Side-chain edits in a nanobody against an ASCH domain-containing protein

The target was an ASCH domain-containing protein from the Terrabacteria group.

Target sequence: MSGVYERWRFGTDNDKLVKLVLNGDKRATTSLYDEYVTNNEKVPKVGDRSIILFDDGRDACLIENVEVIVTEFKNITEDLAFIEGEGDKSLAYYRDEHIRIFKSIDTNFCDESKVVFEVFKVVEKYDF

Starting nanobody, numbered sequentially along the chain: QVQLVESGGGLVQAGGSLRLSCAASGSIFGSYGMGWYRQAPGKQRELVATIFAEGVTGYADSVKGRFTISRDNAKNTVYLQMNSLKPEDTAVYYCRHLIITDERITEYWGQGTQVTVSS

All structures and effects on binding described here were computed, not measured.

The first variant combined A53K in CDR2 with I99T in CDR3. After these edits, the binder was predicted to hold the target far more loosely than the starting design, which remained the reference. Binder Ala53 had rested against the target's strand residues Val66 and Glu67, with a backbone hydrogen bond to the latter, while binder Ile99 had no stable contact. A long lysine may not have fitted where a methyl group did, but the variant could not be placed reliably on the target.

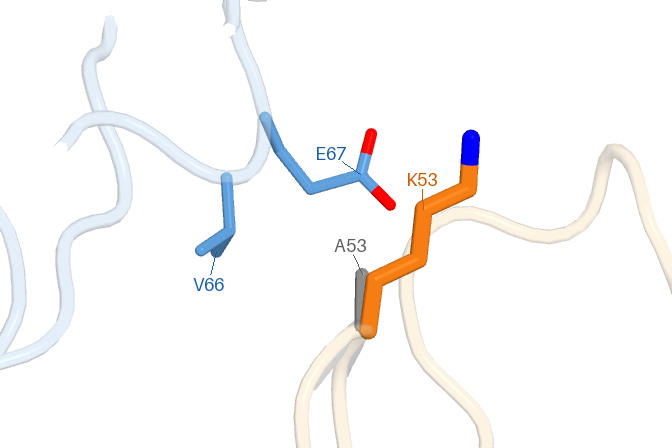
A53K beside target Val66 and Glu67, with the old side chain gray, the new one orange and target residues blue. Only one of the repeated predictions is pictured each time, with dashes for its possible hydrogen bonds; the text goes by what most predictions agree on, which may be fewer bonds.

The next variant carried I100L and R104E, both in CDR3, and by prediction it may well have bound more tightly than the reference. Binder Leu100 lay against target Ile69 as isoleucine had, and binder Leu98 gained a contact with target Thr77. Binder Arg104 had lacked a steady partner, and its replacement sat near target Glu72, a pairing of like charges that would ordinarily be unfavorable. Better nonpolar packing may have outweighed that cost, although neither edit was tested separately. Both were carried forward in the new reference.

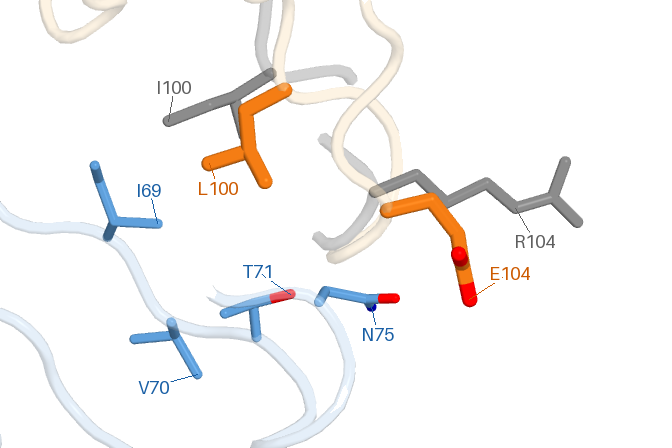
I100L and R104E with target Ile69, Val70, Thr71 and Asn75.

F29A in CDR1 and E54S in CDR2 left the nanobody a far weaker predicted binder, and were dropped. Binder Glu54 had touched target Val66 and formed a salt bridge with target Lys121, which a short, neutral serine cannot reproduce. Binder Phe29 had made no lasting contact, though it might have supported its own loop. No dependable model of the complex emerged to test either idea.

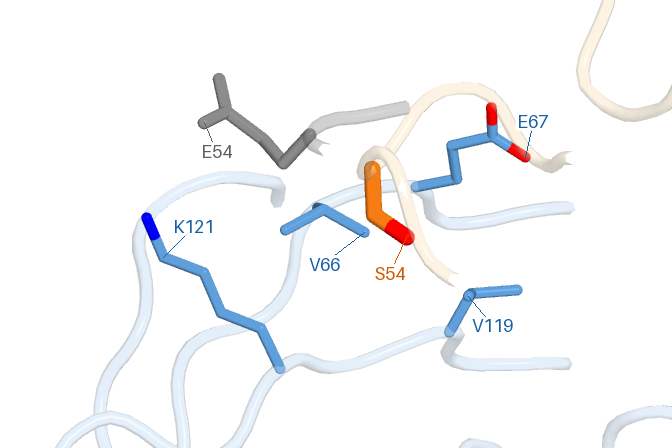
E54S laid onto the reference pose, with target Val66, Glu67, Val119 and Lys121.

Predicted affinity for the variant with Y32L and G35K, both in CDR1, went down, so the reference stood. Binder Tyr32 had only grazed target Glu67, whereas Leu32 met target Ile69. Binder Lys35 formed a salt bridge with Asp79 on a target helix, which glycine had scarcely reached. However, binder Tyr37 and Thr50 both lost their hydrogen bonds to that aspartate, and the tyrosine's packing moved to target Glu78. The lysine seemed to displace a polar network worth more than its own salt bridge.

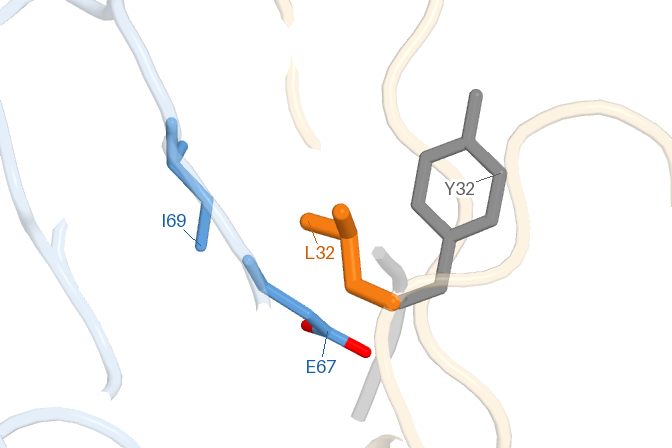
Y32L with target Glu67 and Ile69.

With Y32I and I99T in place, the target was engaged far worse in the prediction, and neither edit was kept. The nanobody docked differently, with its residue 32 leaving the edge of target Glu67 for target Ile83. Binder position 99 had no steady contact before or after, so the contacts did not reveal which edit caused the move.

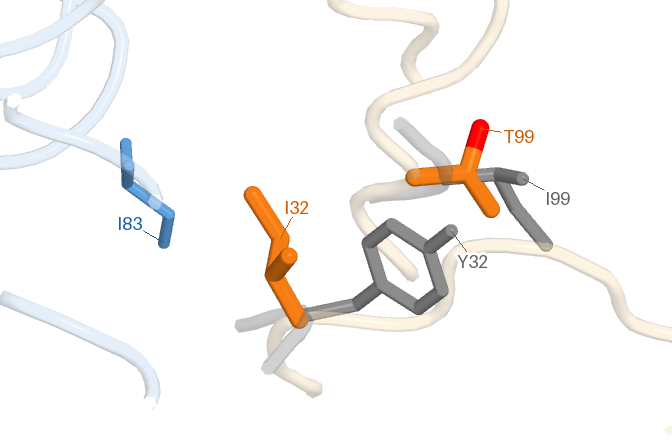
Y32I and I99T with target Ile83, the reference binder laid onto the variant's pose.

Versus the reference, the variant with Y32I and E54G was predicted to bind about equally well, and it was not adopted. This complex also took a different arrangement, with binder Ile32 again on target Ile83. Binder position 54 gave up target Val66 and Lys121 and instead made a backbone hydrogen bond to target Asp79. The tie thus reflected another way of binding, and did not show that the glutamate was dispensable in the original one.

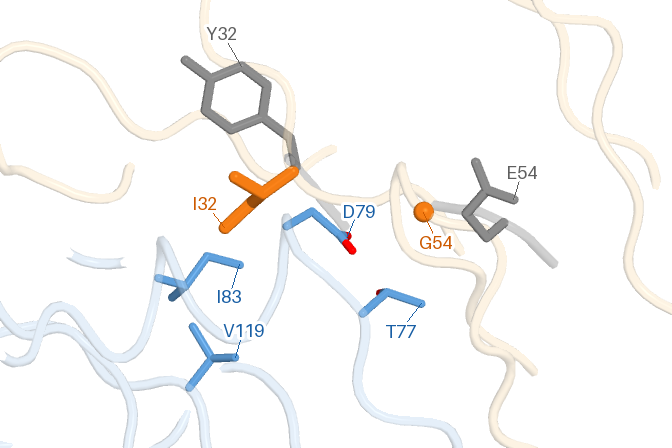
Y32I and E54G with target Thr77, Asp79, Ile83 and Val119, the reference binder laid onto the variant's pose.

After G33S in CDR1 and E54S, the binder's modelled grip was far looser, and the reference was retained. Binder Gly33 had just brushed target Glu67, while Ser33 hydrogen-bonded to target Asp79. Binder Ser54 stayed on target Val66 but traded the salt bridge to target Lys121 for a hydrogen bond to target Glu67. The backbone of binder Thr57 gained a hydrogen bond to target Arg27, yet binder Val56 lost its packing there, as did binder Tyr37 on target Asp79. The added hydrogen bonds apparently could not repay the lost charge pair and packing.

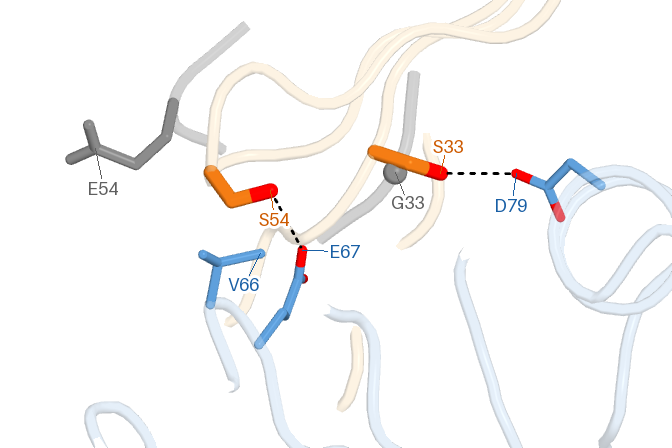
E54S and G33S with target Val66, Glu67 and Asp79, the reference binder laid onto the variant's pose.

The variant with G35K and F52Y may well have bound far less tightly, according to the prediction, and was set aside. Binder Phe52 in CDR2 had nestled among target Leu80, Ile83 and Val119, also touching target Glu67 and Asp79. Tyrosine would bring a hydroxyl into this partly nonpolar site, while lysine in place of binder Gly35 might again crowd the aspartate. Both reasons remained conjecture, since the variant's position was uncertain.

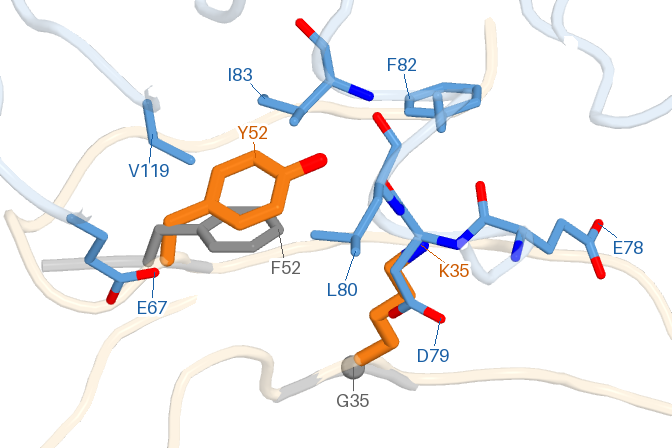
F52Y and G35K laid onto the reference pose, with target Glu67, Glu78, Asp79, Leu80, Phe82, Ile83 and Val119.

G30H in CDR1 and G58Y in CDR2 made for a much weaker computed binder, and were discarded. Binder Gly30 had no regular partner, and binder Gly58 lay just within reach of Phe82 and Ile83 on the target helix. An aromatic ring might have lacked room there, or either glycine might have permitted a needed backbone shape. The variant gave no trustworthy structure to decide the matter.

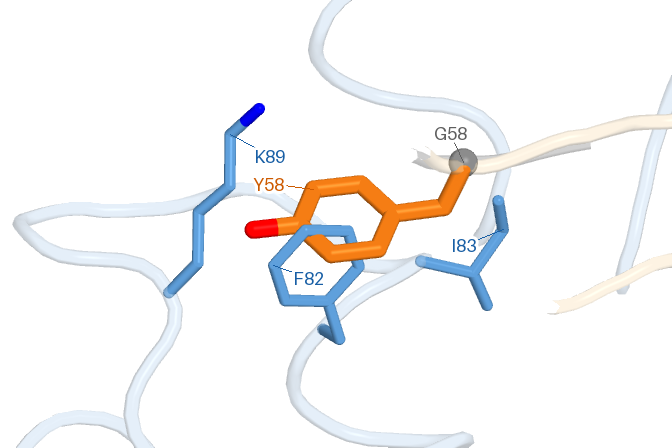
G58Y laid onto the reference pose, with target Phe82, Ile83 and Lys89.

Predicted affinity for the variant with V56Y in CDR2 and E103V in CDR3 fell sharply, leaving the reference unchanged. Binder Tyr56 kept valine's contacts with target Arg27, Ile83 and Val119. Binder Glu103 had lain against target Val70, made backbone hydrogen bonds to target Thr71 and Asn75, and paired with target Lys114; valine merely skimmed the first two. The nanobody shifted, and its Tyr37 and Leu98 lost their hold on target Asp79. Loss of the CDR3 anchor was a plausible cause, though the bulkier tyrosine could have contributed.

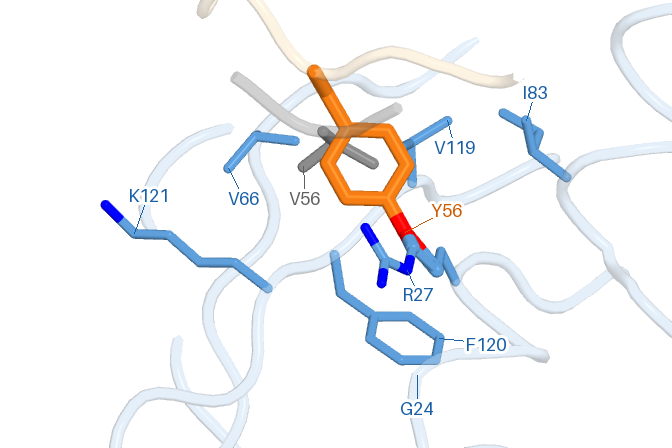
V56Y with target Gly24, Arg27, Val66, Ile83, Val119, Phe120 and Lys121.

With G58K and I105Y in place, predicted engagement of the target was far poorer, and both were rejected. Binder Ile105 in CDR3 had leaned on target Asn75, and binder Gly58 had lightly touched target Phe82 and Ile83. Both edits added bulk, which suggested crowding, but the new contacts could not be modelled with confidence.

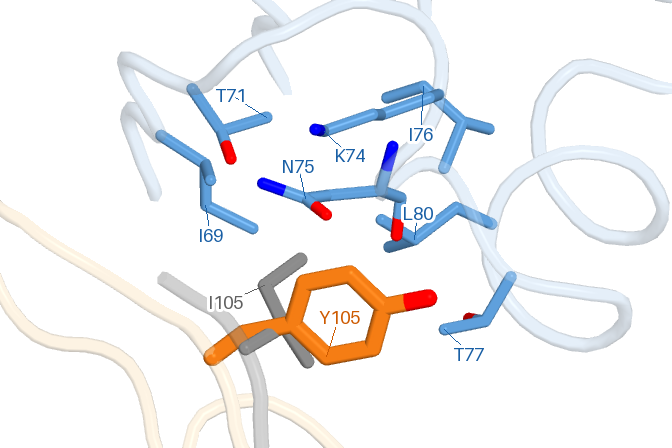
I105Y laid onto the reference pose, with target Ile69, Thr71, Lys74, Asn75, Ile76, Thr77 and Leu80.

Against the reference, the variant with Y32I and the CDR3 edit T101Y was predicted to bind better. Where binder Tyr32 had hardly met target Glu67, Ile32 settled against both that residue and target Ile69, suggesting that a compact, branched side chain suited this strand. Binder Glu104 also gained a hydrogen bond to target Asn75. Binder position 101 had no stable contact in either form, so any contribution was probably indirect. Given its earlier results, Y32I could not take sole credit. Both edits passed into the new reference.

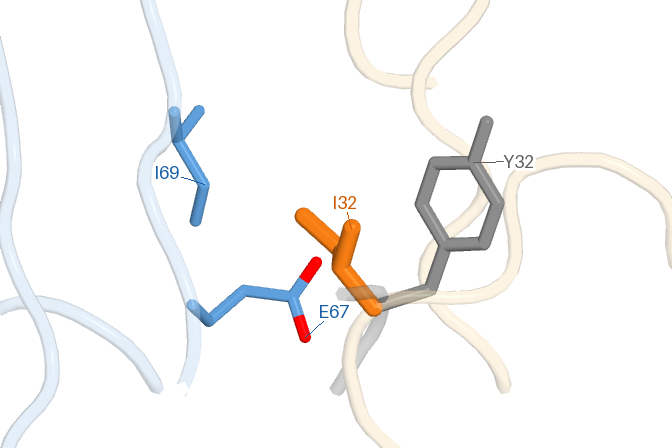
Y32I with target Glu67 and Ile69.

After F29S and A53K, the binder was expected to hold on far more loosely than this reference, and the edits were dropped. The nanobody reoriented, and its residue 53 exchanged packing on target Val66 for a backbone hydrogen bond to target Asp79. Binder position 29 remained without a steady partner. The move was consistent with too little room for lysine at the original site.

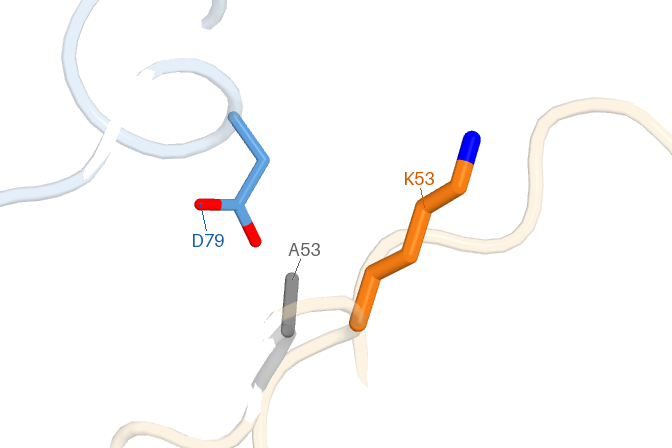
A53K with target Asp79, the reference binder laid onto the variant's pose.

The variant pairing A53K with T106S in CDR3 may well have bound far less tightly, the prediction indicated, and it was not kept. In an altered docking, binder residue 53 again left target Val66 and bonded through the backbone to target Asp79. Binder position 106 made no persistent contact either way. Large losses with three different companion edits pointed to A53K, though it was never tried alone.

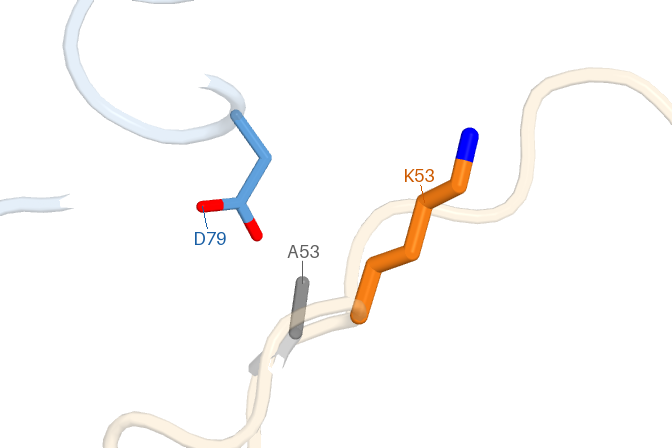
A53K and target Asp79, with the reference binder overlaid on this variant's pose.

E54S and T106S left the nanobody a far weaker binder in the computation, so the reference held. Binder Ser54 still touched target Val66, but the salt bridge to target Lys121 was gone. Binder Ile32 also lost target Glu67 and Ile69, and binder Phe52 lost target Val119. As binder position 106 still had no steady contact, the likelier explanation was that the salt bridge helped seat the neighboring loops.

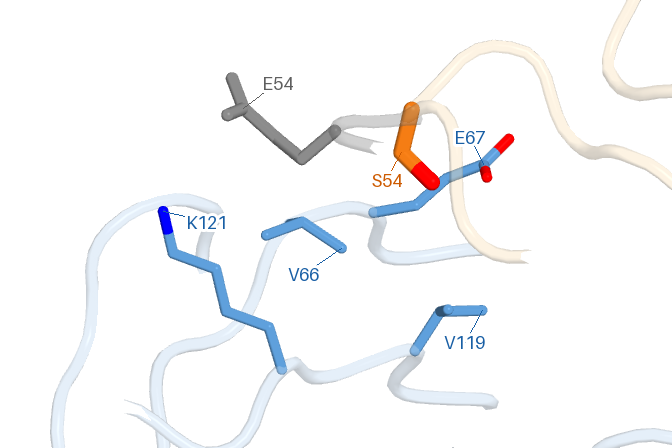
E54S with target Val66, Glu67, Val119 and Lys121.

The best design overall carried Y32I, I100L, T101Y and R104E. It was predicted to bind far better than the starting nanobody, with a confidently modelled interface.

Final sequence: QVQLVESGGGLVQAGGSLRLSCAASGSIFGSIGMGWYRQAPGKQRELVATIFAEGVTGYADSVKGRFTISRDNAKNTVYLQMNSLKPEDTAVYYCRHLILYDEEITEYWGQGTQVTVSS

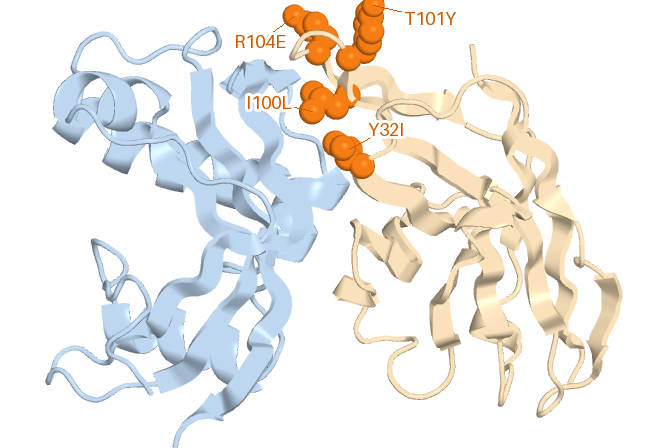
The whole final complex, with the target pale blue, the binder pale orange and side chains that differ from the start as orange spheres.

The predictions favored a binder that surrounded target Asp79 with hydrogen bonds from Tyr37 and Thr50 and a salt bridge from Arg96. Nonpolar side chains lay alongside: binder Phe52 on target Leu80, Ile83 and Val119, binder Val56 on the latter two, binder Leu47 on target Phe82, and binder Leu98 on target Thr77. Aliphatic residues at binder positions 32 and 100 covered target Ile69, while glutamates at binder positions 54 and 103 paired with target Lys121 and Lys114, respectively.

With the caution that every edit came in a pair, the predictions favored keeping binder positions 35, 53 and 58 small and avoiding tyrosine at 52, 56 and 105. They also weighed against trading either anchoring glutamate for a neutral residue, or adding a partner for target Asp79 at the expense of those already there.